# Editing a minibinder against a bacterial antitoxin

The target is a bacterial antitoxin, or possibly one domain of it: MYHYITLKELRPKLPKVIEKIDTALERYIISKHGEPIAILLALDDFESLLETLNEQEDKENLKRIRKGIQEAKKGKTVDWKSVKKKYHLS

The starting design is a minibinder of 63 residues: SHIYPLPGGAKIVLILIPPPDEEVKKRIREIIEKESRIAEERGKPLTKEEIVEVLEEILKVLE

Predicted starting complex, target first:
Amino acid sequence: MYHYITLKELRPKLPKVIEKIDTALERYIISKHGEPIAILLALDDFESLLETLNEQEDKENLKRIRKGIQEAKKGKTVDWKSVKKKYHLS
Amino acid sequence: SHIYPLPGGAKIVLILIPPPDEEVKKRIREIIEKESRIAEERGKPLTKEEIVEVLEEILKVLE
């Protein structure tokens, strides 16, 4: 479920927004001057989205993405180049 | 990169839709790395309040 919120509205509501992401897997599209600039969502929710996109692709790419997410859960950075290349994210 | 898993077991991801310039990326990375190091050294994940503070710092960079 996607909620649209401005950057100005988001700042005073951060504790509640974080709670809803964590407990209800809500997704927030953050806008500034009417333009979307960011998305906030749960890590598990993001992982599920990547797996859905990857079901029509190859299993080796899925393995690399899952490994990167595992390392991010341990505080390491995700391999962003692999994600951008396979899912056409800029 | 413009996907930022929040540190310390926060289990929240921030995705920047337009790719940020290098200065914005550096500032955000520094915030996340600092908080990751703090959580790792103390052996405890970030609290909800600390997650809010990290996000507030990052959102200031985006203003």
């Amino acid at each position: 479920m996607y909620h649209y919120i401005t950057l100005k509205e988001l700042r005073p509501k951060l504790p509640k927004v974080i709670e809803k992401i964590d407990t209800a897997l809500e997704r927030y599209i953050i806008s500034k001057h009417g333009e979307p600039i960011a998305i906030l969502l749960a890590l598990d929710d993001f992982e599920s989205l990547l797996e859905t996109l990857n079901e029509q692709e190859d299993k080796e790419n899925l393995k690399r993405i899952r490994k990167g997410i595992q390392e991010a859960k341990k505080g390491k950075t995700v391999d962003w180049k692999s994600v951008k290349k396979k899912y056409h994210l800029s | 990169s413009h996907i930022y898993p929040l540190p310390g077991g926060a289990k929240i991801v921030l995705i920047l839709i337009p790719p940020p310039d290098e200065e914005v990326k550096k500032r955000i990375r520094e915030i996340i790395e600092k908080e990751s190091r703090i959580a790792e050294e103390r052996g405890k994940p970030l609290t909800k309040e600390e997650i809010v503070e990290v996000l507030e710092e990052i959102l200031k960079v985006l203003e």

The binder's second strand pairs with a target strand, with backbone hydrogen bonds running from binder V13, I15 and I17 to target L41, I39 and I37. Its second helix covers a hydrophobic patch formed by target L7, L10, L14, P15 and I18, bordered by the charged R11 and E19. Its first strand reaches target F46, A72 and W80.

All structures and binding effects described here are computed rather than measured. Each candidate is made from the running best, initially the starting design, and compared with it.

## L16E

Binder L16, in the second strand, only grazes target I37 and A38. Replacing it with glutamate is strongly disfavored by the calculation. E16 makes the same marginal contacts, but the binder shifts and its I3 meets target I65. A likely cost is placing a charge beside nonpolar residues, where it may lose water without gaining a partner.

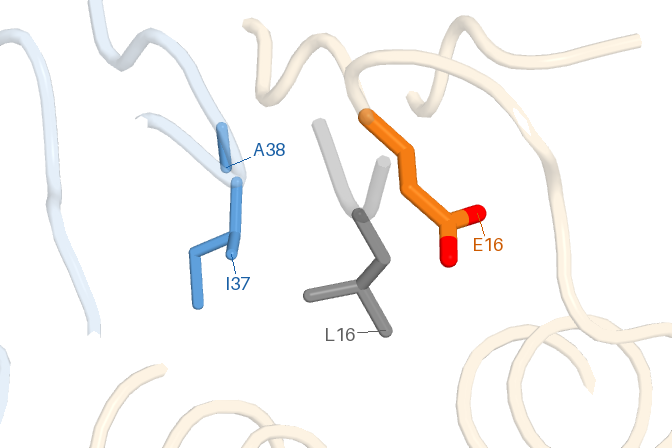
The L16E edit, with the old side chain in gray, the new one in orange, and target I37 and A38 in blue. Throughout, dashed lines are the polar contacts of just the one model drawn; a bond that most other predictions lack is treated as absent in the text.

## K11R and P19N

Both edits fall in binder loops. K11 forms a backbone hydrogen bond with target L43, while P19 has no lasting target contact. Predicted affinity increases, and this candidate becomes the running best. Binder R11 keeps the backbone bond and adds a salt bridge to target D44, while N19 remains unengaged. Arginine's reach toward the aspartate is a plausible explanation, although the two edits are not separated.

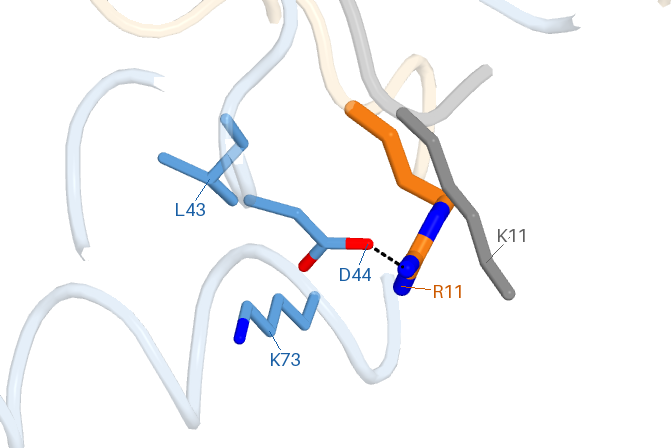
The K11R edit beside target L43, D44 and K73.

## L16E in the K11R/P19N background

Glutamate again replaces binder L16, which still brushes target I37 and A38. The candidate scores far below the running best. No reliable binding arrangement emerges, so its contacts cannot be read, but the result agrees with a charge being unwelcome here.

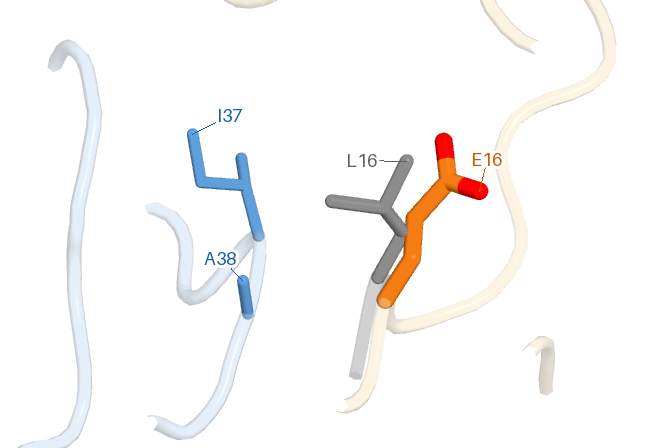
The L16E edit near target I37 and A38.

## P18L

Binder P18, just past the second strand, rests against target I37. With leucine here, predicted affinity decreases sharply. L18 adds contact with target P36 and a backbone bond to I37, but the binder moves. Its R11 turns toward target D22, and the backbone bonds to target L41 and L43 disappear. Unlike proline, leucine can donate a backbone hydrogen bond, and this gain at one end of the strand may pull the other end loose.

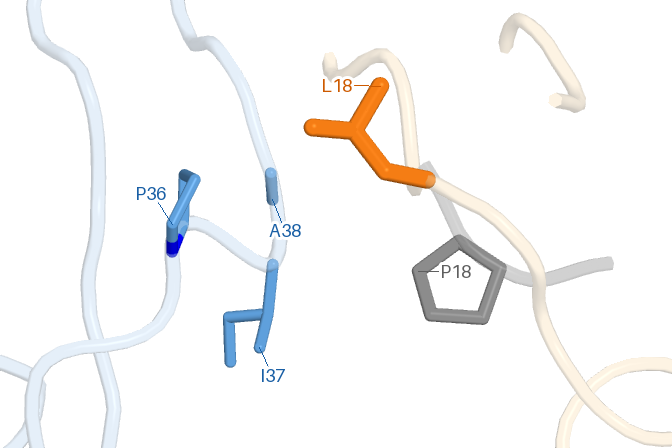
The P18L edit beside target P36, I37 and A38.

## P18L and K60D

This candidate replaces both binder P18, which touches target I37, and binder K60, which lies in the second helix against the similarly charged target R11. It scores below the running best. L18 makes the same contacts as before, the binder again shifts, and the backbone bond to target L43 is lost. D60 forms a salt bridge with target R11, which may explain why the penalty is milder than for P18L alone.

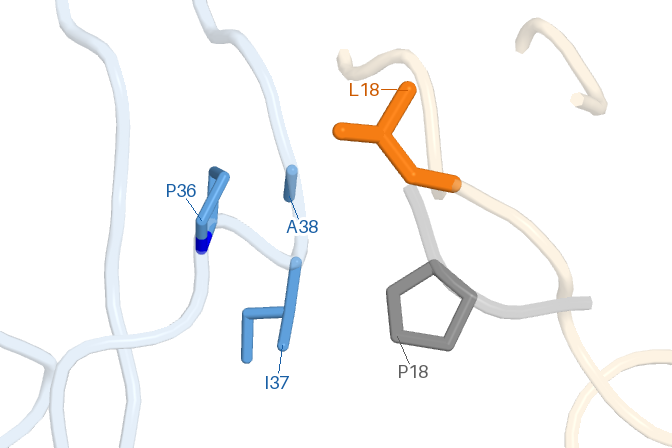
The P18L edit of this pair, with target P36, I37 and A38.

## I12P

Binder I12, in the second strand, sits against target I18 and L40. The calculation strongly disfavors proline here. In the displaced binder, P12 touches target L43 and bonds to its backbone, while binder R11 and V13 lose their backbone bonds to target L43 and L41. Proline's ring probably distorts the strand, and it does not replace isoleucine's contact with target I18.

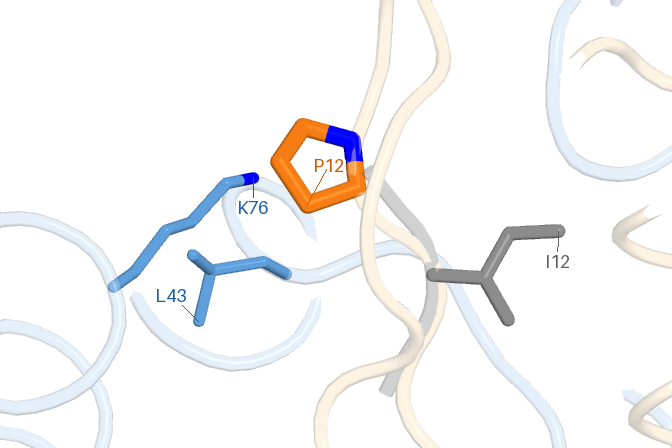
The I12P edit with target L43 and K76, the old binder superimposed on the new pose.

## L16E and S36Y

Binder L16 lightly touches target I37 and A38, and binder S36, in the first helix, just reaches target T77. Editing both puts the candidate far below the running best. The binder cannot be placed with confidence. L16E alone already has this effect, so little can be learned about the tyrosine.

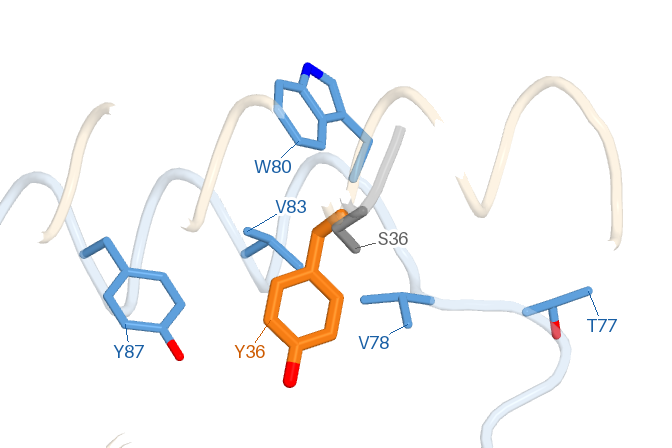
The S36Y edit with target T77, V78, W80, V83 and Y87.

## I15L and V52F

Binder I15 bonds to the backbone of target I39 and packs against L41 and F46. In the second helix, binder V52 covers target L14, P15 and I18. Predicted affinity decreases greatly with the pair of edits. L15 keeps the backbone bond but trades its side-chain partners for target I39, while F52 loses target L14. Both replacements are hydrophobic, so shape probably matters, though either edit could be responsible.

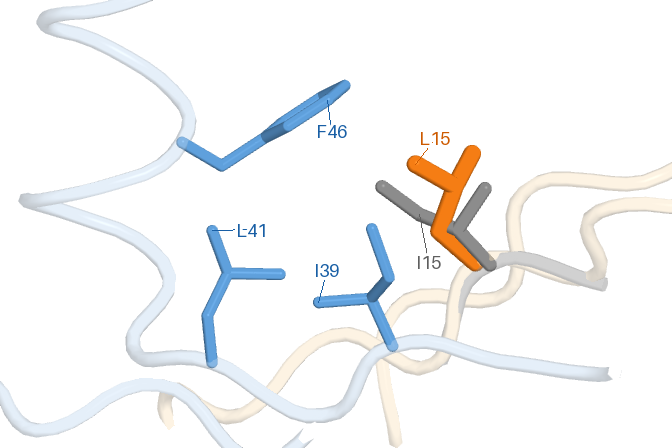
The I15L edit among target I39, L41 and F46.

## G9S and L16F

Binder G9, in a loop, skims target A72 and G75, much as binder L16 skims target I37 and A38. The combination is disfavored by the calculation. S9 finds no steady partner and F16 presses against target A38, while binder V13 loses target F46. The bulky ring may disturb neighboring packing, but losing a flexible glycine could also contribute.

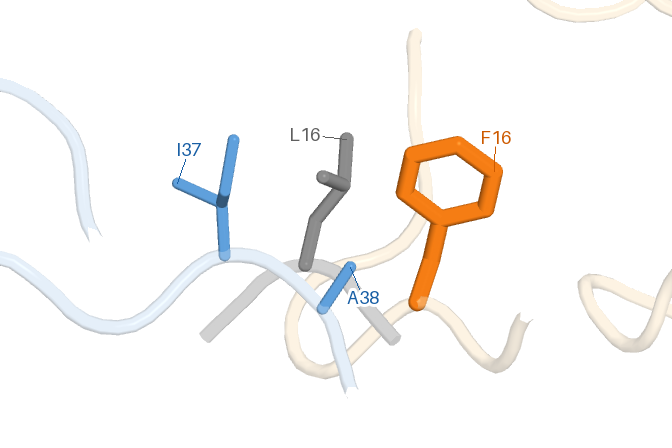
The L16F edit next to target I37 and A38.

## E56M

Binder E56, in the second helix, leans on target L14. Methionine leaves predicted affinity about the same, and the edit is not kept. M56 touches target R11 as well as L14, so extra contact here seems to be worth little.

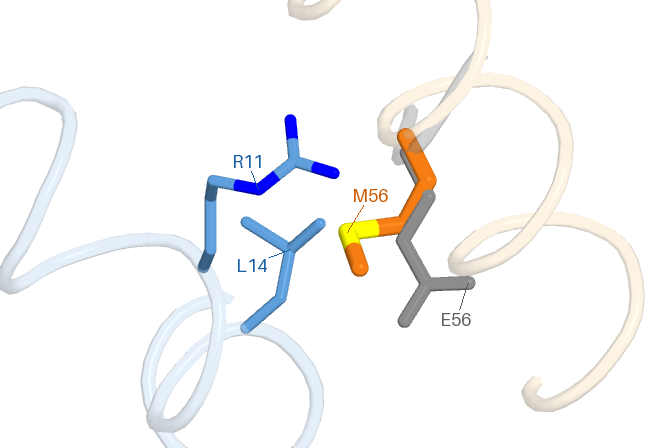
The E56M edit beside target R11 and L14.

## V13A and I51F

Binder V13 nestles among target L41, L43 and F46, whereas binder I51, in the second helix, hardly reaches target I18. This candidate scores far below the running best. A13 keeps its backbone bond, but its side chain touches only target L43. F51 now packs against target I18. The smaller alanine probably leaves a hydrophobic gap, although a cost from the phenylalanine cannot be excluded.

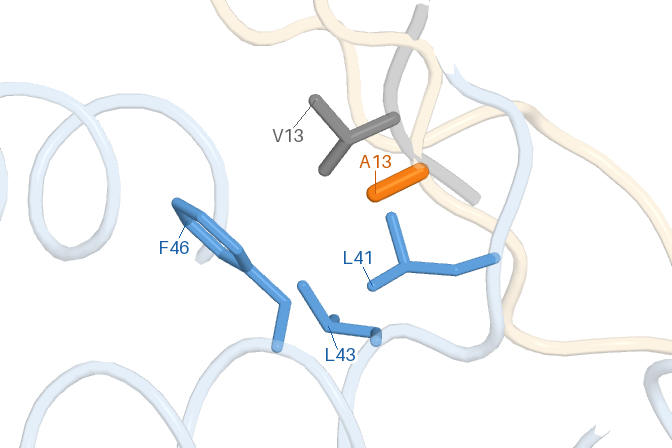
The V13A edit among target L41, L43 and F46.

## I15G and L55Y

Binder I15 contacts target L41 and F46, and binder L55, in the second helix, contacts target L14, I18 and L40. Together the edits decrease predicted affinity steeply. G15 retains only its backbone bond, and binder V13 and I17 lose their packing against target F46 and I39, respectively. Y55 keeps leucine's partners. Glycine plausibly empties the site and loosens the strand, but tyrosine's bulk and hydroxyl may also fit poorly.

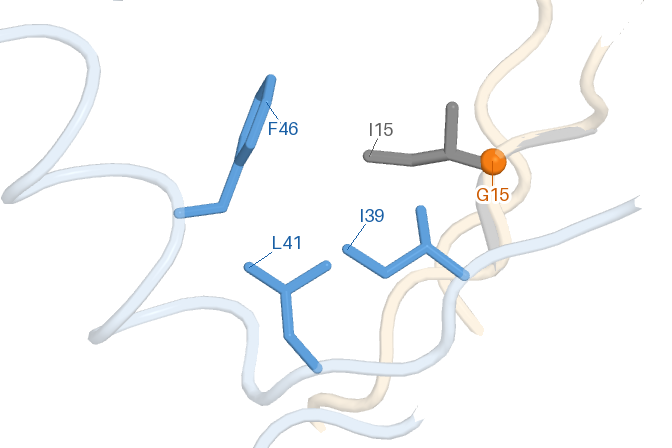
The I15G edit with target I39, L41 and F46.

## R11M and L62M

Binder R11 holds the backbone of target L43 and pairs with target D44. Binder L62, ending the second helix, touches target I37 and hydrogen bonds through its backbone to target K32. The two methionines are strongly disfavored by the calculation. M62 preserves leucine's contacts, while M11 keeps its backbone bond and packs against target L43 but loses the salt bridge. That loss is a likely cause, though neither edit is tested alone.

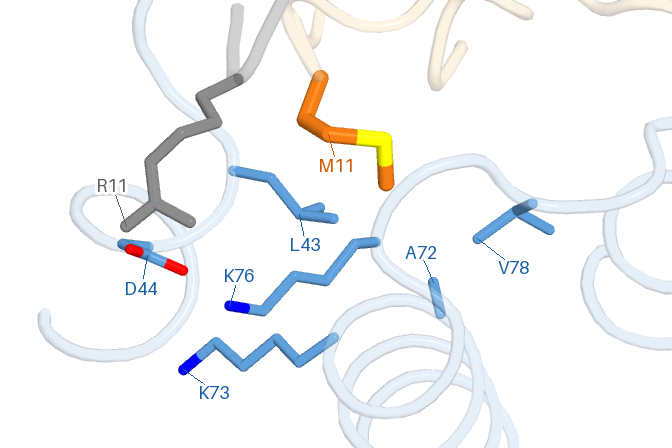
The R11M edit with nearby target residues, including L43, D44 and K73.

## P5V

In the running best, P5 of the binder's first strand lies against target W80. The valine candidate scores about level with it, so proline stays. V5 instead meets target L43, A72 and K73, and binder S1 and I3 take over target W80. Binder V52 and E56 lose target I18 and L14, respectively, so gains and losses may cancel.

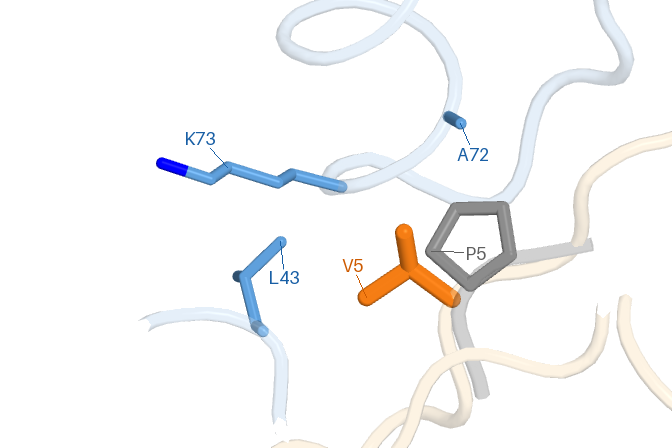
The P5V edit with target L43, A72 and K73, the old binder overlaid on the new pose.

## I12Y

Tyrosine replaces binder I12, the strand residue touching target I18 and L40. Predicted affinity decreases. Y12 contacts target I18 and I21 and hydrogen bonds to D22, but leaves L40. Binder R11 also loses its salt bridge to target D44, and binder V52 loses target I18. As with proline, new local contacts appear to come at the expense of established ones nearby.

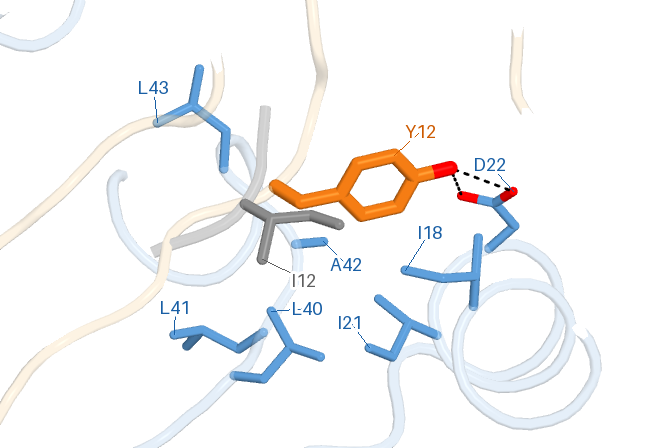
The I12Y edit with surrounding target residues, including I18, I21, D22 and L40.

## K60D

Binder K60 holds its positive charge against target R11, and here it is edited alone. The candidate scores above the running best and replaces it. D60 forms a salt bridge with target R11, although the helix gives up some packing against target L7 and L14. Turning repulsion into attraction probably outweighs those losses, a benefit that P18L apparently masks in the earlier pairing.

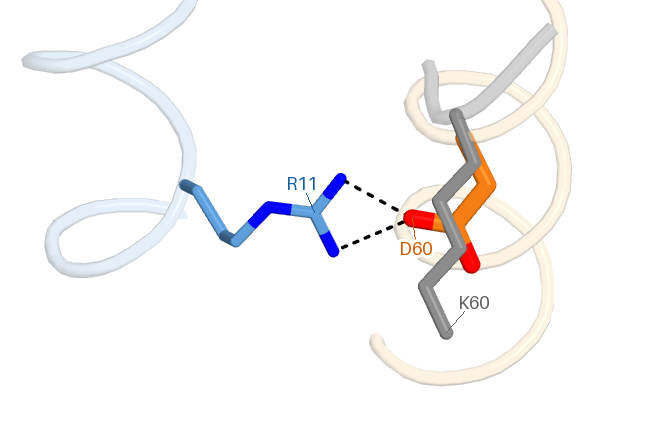
The K60D edit beside target R11.

## The design with K11R, P19N and K60D

The best design overall carries these three edits: SHIYPLPGGARIVLILIPNPDEEVKKRIREIIEKESRIAEERGKPLTKEEIVEVLEEILDVLE

It scores far above the starting design, and its interface is predicted with confidence.

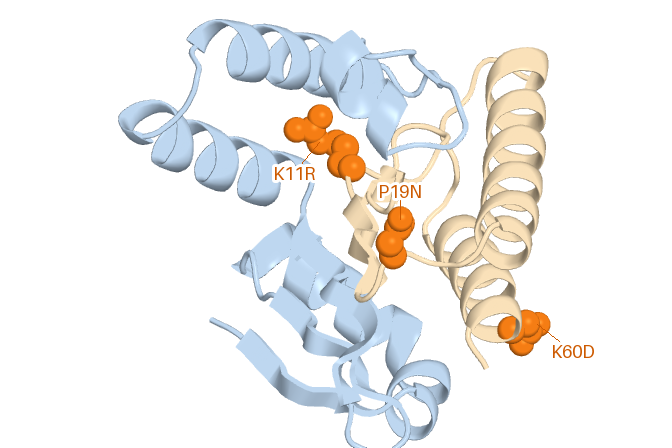
The whole final complex, with the target in pale blue, the binder in pale orange, and the side chains that differ from the start as orange spheres.

## What this target wants from a binder

The predictions favor a binder that pairs its backbone along target I37 to L43, using positions 11, 13, 15 and 17. They prefer the β-branched hydrophobic side chains on this strand, with binder I12 facing target I18, and binder V13 and I15 filling the surface around target L41 and F46. On the helix, the best design retains aliphatic V52, L55 and L59 over the target's hydrophobic patch.

Around this core, the calculation favors complementary charges: aspartate at binder position 60 opposite target R11 and, on less direct evidence, arginine at binder position 11 opposite target D44.

The edits predicted to be worth avoiding are glutamate at binder position 16, proline or tyrosine at 12, and leucine in place of P18. Candidates that shrink or reshape binder V13 or I15 also fare poorly, though each carries a second edit. Added contacts alone are a poor guide, since the favored designs preserve the strand pairing and its packing while matching the charges around them.